Mutations at the interface of an antibody Fv with a Moraxella VRR-NUC protein

The target was a VRR-NUC domain-containing protein from Moraxella, possibly a single domain of it. The site comprised a helix near the N-terminus, the loop following it and a second helix near the C-terminus.

Target sequence: MSEDSEQKAIISWARWQPLFDLGMAGMIADYLHHSPNGGARSGREGANFKRMGTKAGFPDLFLFIPHGGYHGLFIELKAPKGKTKDGKHKQAGKVSELQQAMIDRLNAQGYKAVVAYGATGAIDEIKAYLGINEV

Starting Fv: VH: QVQLQQSGAELVRAGSSVKMSCKASGYTLTGNFINWVKQRPGQGLEWIGYIVLSAGYTSYNEKFKGKTTLTVDRSSSTAYMQLRSLTSEDAAVYFCARMNLYRSKGPGVALDSWGQGTTLTVSS VL: DIQMTQTTSSLSASLGDRVTISCRASQDVYNFLNWYQQKPDGTVKLLIYYASNLESGVPSRFSGSGSGTDYSLTISNLEHEDIATYFCQQVFDSVITFGGGTKLEIK

All structures and binding outcomes came from computation, and none was measured. Numbering is sequential along each chain. Antibody residues carry VH or VL, and unprefixed residues belong to the target.

In the starting model, VH F33, VH Y50 and both CDR3 loops surrounded W16. CDR-H2 met F20, D21 and M27, CDR-H3 reached I123 and K127, and CDR-L1 lay along the first helix. This design served as the initial template, the best design so far, from which each mutant was made and against which it was compared.

VH Y57F was predicted to be tolerated, with no clear change in binding. Phenylalanine lay against F20 and M27 as tyrosine had, suggesting that the hydroxyl added little at this hydrophobic patch. Tyrosine was retained.

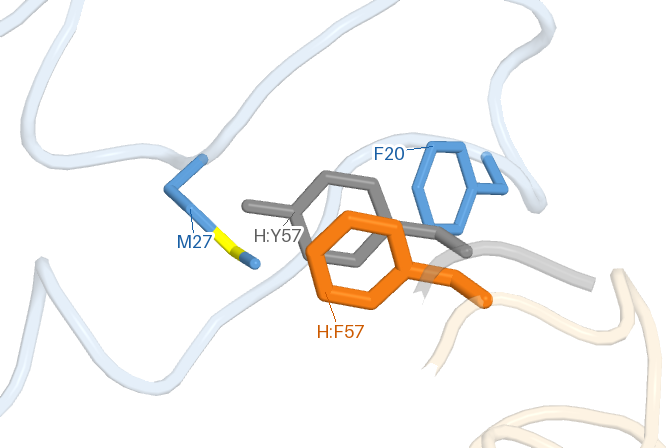
VH Y57F beside F20 and M27, with the old side chain in gray, the new one in orange and target residues in blue. Here and below, any dashes link polar atoms that lie close in one sampled model; the text follows the consensus of the predictions, so the two can differ.

The calculation neither favored nor disfavored VH S104T. Serine in this CDR-H3 position only grazed K127 and E134, whereas threonine hydrogen-bonded to K127 through its backbone. That bond brought no evident advantage, and the template was unchanged.

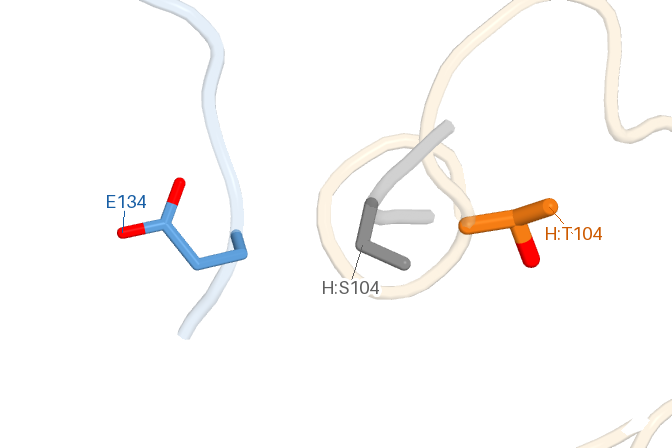
VH S104T near E134.

VH R103S with VL V91A was expected to hurt binding. Both positions kept their backbone hydrogen bonds, to K127 and W16 respectively, and the alanine still touched W16. Elsewhere, VH P107 lost contact with W13. Looser packing around the tryptophans may have contributed, but the two mutations could not be separated, and neither was kept.

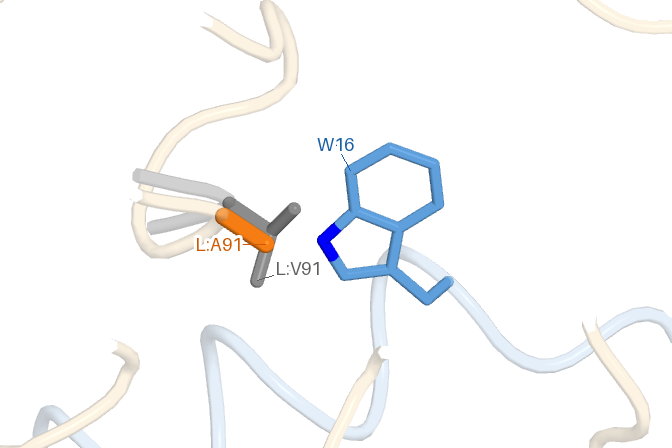
VL V91A beside W16.

The mutant combining VH S104P, VL N31I and VL I96L was far less likely to bind, by the model. In the template, VH S104 and VL N31 had marginal contacts, while VL I96 rested on W16. The mutant could not be placed reliably on the target, so no new contacts were available to explain the result. Proline might have distorted CDR-H3, or leucine fitted W16 poorly. The set was discarded.

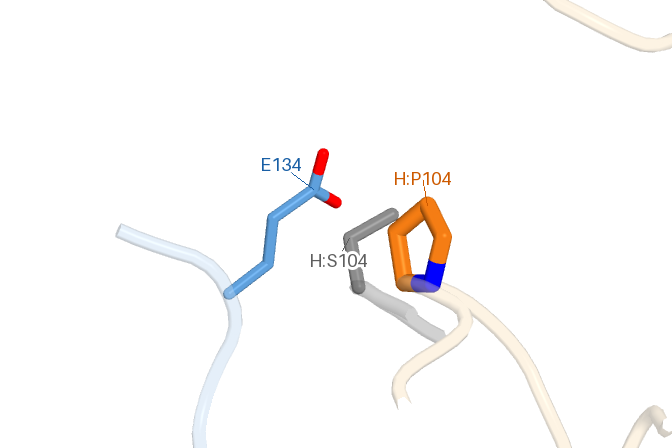
VH S104P near E134, with the mutant superposed on the template's pose.

VH Y50A was predicted to bind more tightly. The CDR-H2 tyrosine had pressed against W16, which alanine scarcely reached. However, framework residue VH W47 now contacted W16, VH F33 gained M27 and VH V52 gained P18, although VL V91 lost its backbone hydrogen bond to W16. Removing the bulky ring apparently let neighboring hydrophobic residues settle against the target. This mutant became the template.

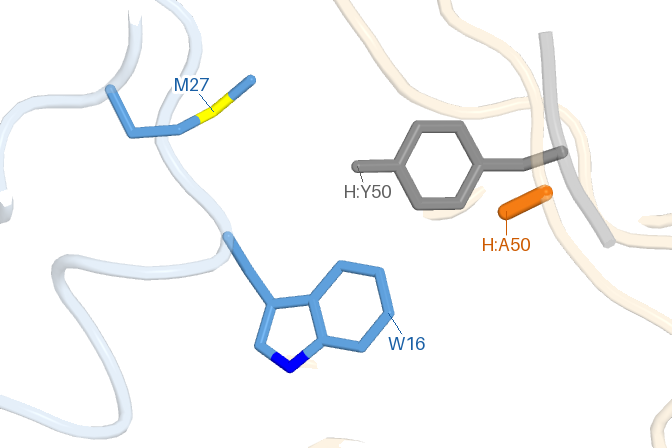
VH Y50A with W16 and M27.

VH F33L was disfavored by the calculation. Leucine in this CDR-H1 position kept W16 and P18 but lost M27, and VH W47 no longer touched W16. Hydrogen bonds gained from VH S54 to D21, VH G106 to D124 and VL V91 to W16 did not compensate. The broader aromatic ring seemed better able to span this nonpolar surface, and it was retained.

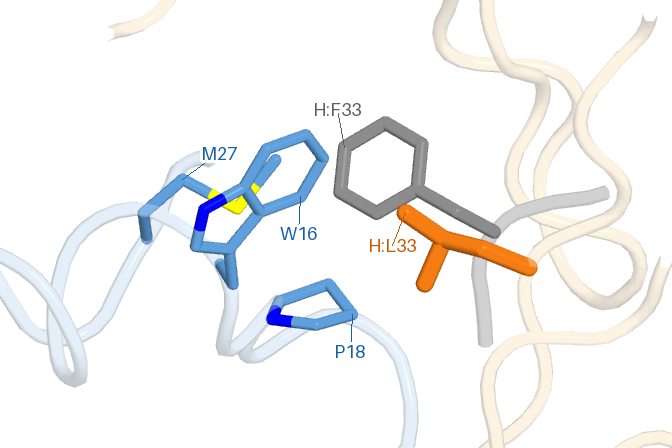
VH F33L with W16, P18 and M27.

VH P107W was expected neither to help nor to hurt. Tryptophan preserved the proline's contacts with W13, T120 and I123, added A119 and hydrogen-bonded to T120, while VH R103 gained a hydrogen bond to Q17. Meanwhile, packing was lost between VH V52 and P18, VH Y102 and I132, and VH V109 and W13. The gains and losses may have cancelled, and proline stayed.

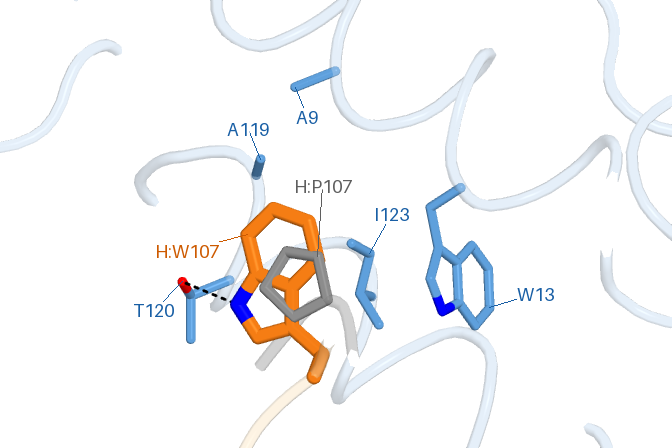
VH P107W among A9, W13, A119, T120 and I123.

Together, VH G106D, VL Y30N and VL S94N were predicted to be tolerated, without benefit. The aspartate lacked the glycine's backbone hydrogen bond to K127 and found no lasting partner. VL N30 kept M1, exchanged packing on S5 for a hydrogen bond and lost K8. VL N94 lay against R15, where serine had only brushed W16. VH R103 replaced VH Y102 against I132, and VH F33 and VH V52 lost P18. None of these mutations was carried forward.

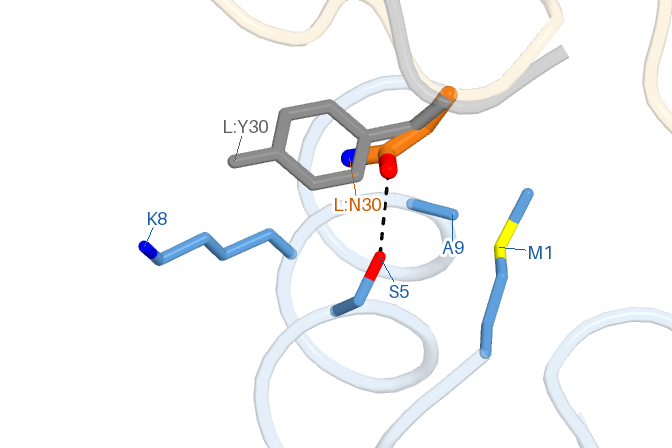
VL Y30N with M1, S5, K8 and A9.

The CDR-H3 pair VH L101S and VH Y102R was predicted to be advantageous. Leucine had simply packed against W16 and Q17. Serine hydrogen-bonded to Q17 and the W16 backbone, and its own backbone bonded to W13 and Q17. Arginine preserved the tyrosine's hydrogen bond to the P18 backbone and its contact with I132, and added a hydrogen bond to Q17. Polar side chains plausibly suited the exposed backbone groups at the end of the helix, although neither mutation was tested alone. Both entered the template.

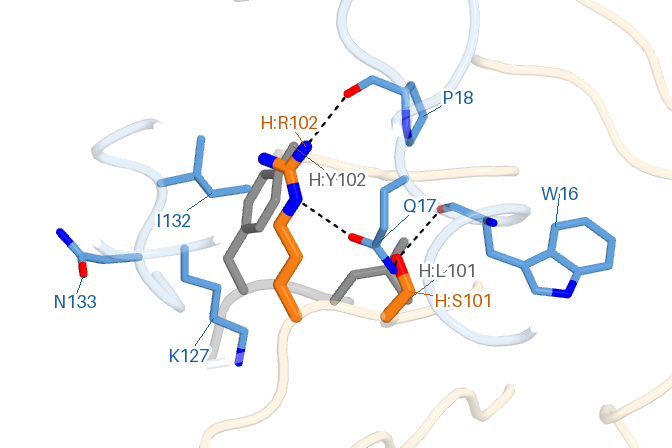
VH Y102R and VH L101S with W16, Q17, P18, K127, I132 and N133.

VH R103E left the mutant about as likely to bind, by the model. The backbone hydrogen bond from this position to K127 disappeared, and glutamate merely skirted E134 and V135. The backbones of VH R102 and VH S104 engaged K127 instead, which may explain why charge reversal mattered so little. The template stood.

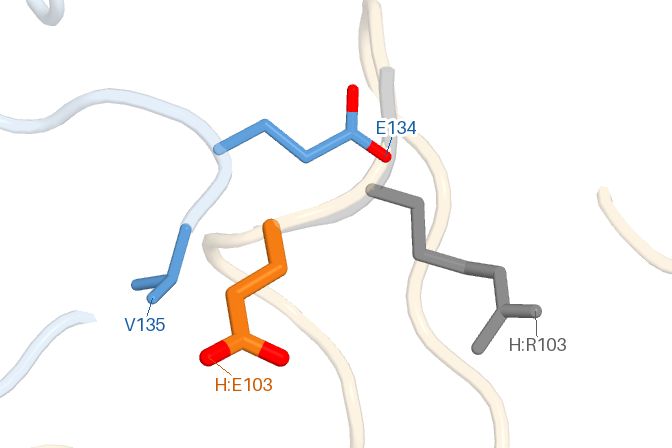
VH R103E near E134 and V135.

For VH S54T with VH R103T, the calculation showed no clear preference. VH T54 lightly touched D21, where serine had held no stable contact, and VH T30 also met D21. VH T103 kept the bond to K127, a backbone interaction that did not require arginine. Neither mutation was adopted.

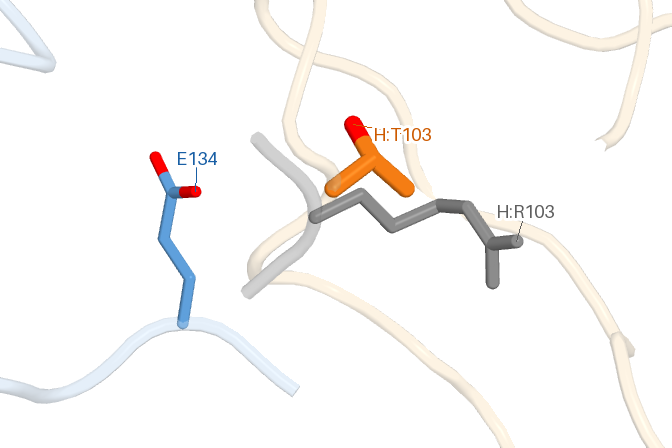
VH R103T near E134.

Combining VH Y57L, VH R103V and VL F92L gave a mutant predicted to bind much more weakly. VH L57 lost F20 and M27. VL F92 had packed against K8 and S12 and made backbone hydrogen bonds to S12 and R15, whereas leucine only grazed S12 and R15. VH V103 still bonded to K127. Loss of the aromatic rings was the likelier cause, though their separate roles were unresolved. The mutant was dropped.

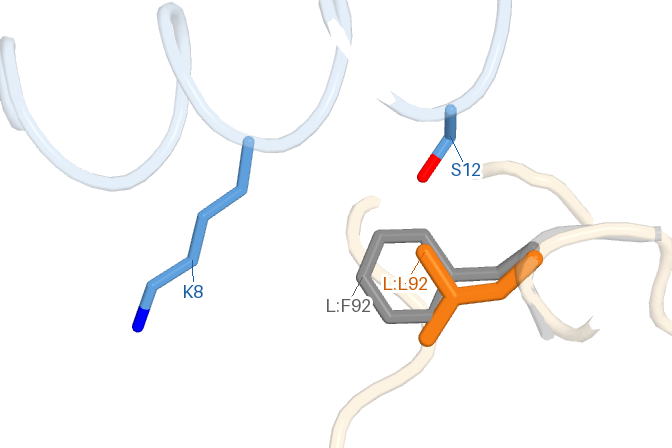
VL F92L beside K8 and S12.

VH F33D with VH R103K was predicted to be damaging. Aspartate gave up the contacts with W16, P18 and M27, and the losses extended to VH W47 on W16, VH V52 on P18 and VH Y57 on M27. Lysine kept the backbone bond to K127 and added a salt bridge with E134, and VL V91 regained its bond to W16, but these gains were insufficient. As with leucine at VH position 33, disrupted hydrophobic packing was the probable cause, here perhaps worsened by a charge. The template was retained.

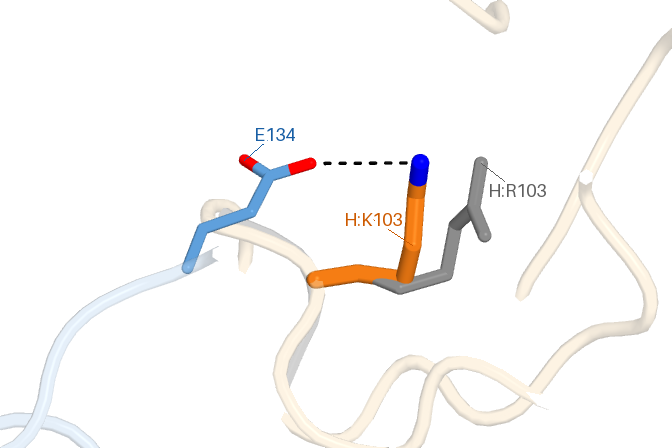
VH R103K near E134.

The combination of VH R103E, VH V109I and VL Y30V was favored by the calculation. Glutamate again lost the bond to K127 and lay at the fringe, near E134. VH I109 kept W13 but left W16, and VL V30 covered M1, S5 and K8 without the tyrosine's hydrogen bond to K8. VH S104 gained hydrogen bonds to W13 and K127, while VH S101 lost its bond to W13 and its side-chain bond to Q17, and VL F32 left W13. Because VH R103E alone had been neutral, the gain probably involved one or both of the other mutations, but the contacts did not clearly account for it. All three were carried forward.

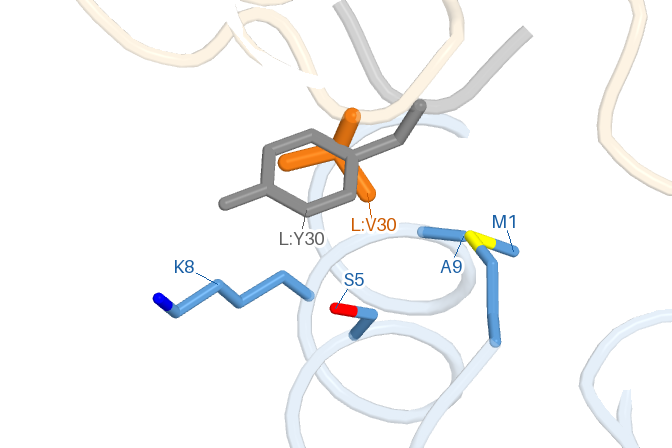
VL Y30V with M1, S5, K8 and A9.

VH Y57E, VH S101Y and VL F32W together were expected to hurt binding severely. Glutamate kept M27 but lost F20, as did VH V52. VH Y101 packed against Q17 and P18 in place of the serine's hydrogen bonds to W16 and Q17, while VH F33 lost P18 and VH S104 lost W13. VL W32 added contact with W13 and a hydrogen bond to the A9 backbone. A charge at the hydrophobic patch and bulk at the helix end were both plausible causes, and the set was not kept.

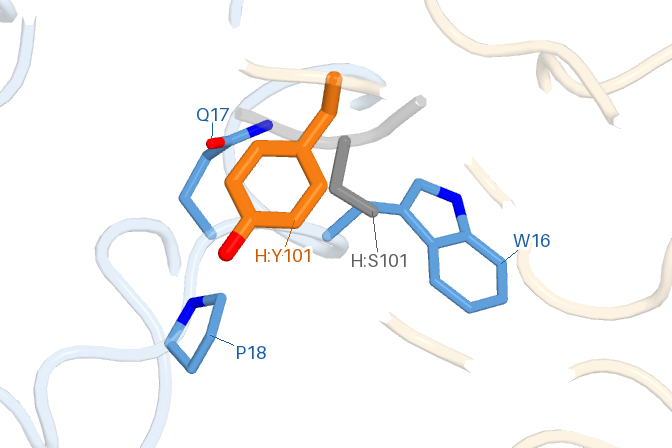
VH S101Y with W16, Q17 and P18.

The best design overall carried VH Y50A, VH L101S, VH Y102R, VH R103E, VH V109I and VL Y30V. It was predicted to bind much more tightly than the starting Fv, with a confidently modelled interface.

Final Fv: VH: QVQLQQSGAELVRAGSSVKMSCKASGYTLTGNFINWVKQRPGQGLEWIGAIVLSAGYTSYNEKFKGKTTLTVDRSSSTAYMQLRSLTSEDAAVYFCARMNSRESKGPGIALDSWGQGTTLTVSS VL: DIQMTQTTSSLSASLGDRVTISCRASQDVVNFLNWYQQKPDGTVKLLIYYASNLESGVPSRFSGSGSGTDYSLTISNLEHEDIATYFCQQVFDSVITFGGGTKLEIK

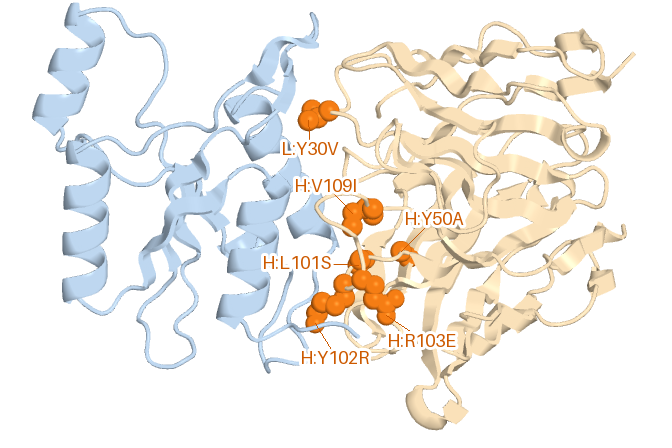
The final complex, with the target in pale blue, the Fv in pale orange and side chains differing from the start as orange spheres.

Overall, the predictions favored hydrophobic enclosure of W16 by VH F33, VH W47, VH M99 and VL I96, with a small residue at VH position 50. They favored aromatic rings at VH position 33, at VH position 57 against F20 and M27 and, less certainly, at VL position 92 against K8 and S12. At the helix end, the preferred pairing was a small polar VH S101 with VH R102, which in the final model also formed a salt bridge with D21. Branched aliphatic residues at VH position 109 and VL position 30 were favored as part of a combination, while VH position 103 accepted either charge. The calculations argued against replacing the aromatic rings at VH positions 33 and 57 with leucine or acidic residues and, tentatively, against bulk at VH position 101. Added hydrogen bonds or salt bridges did not rescue mutants that had lost this hydrophobic packing.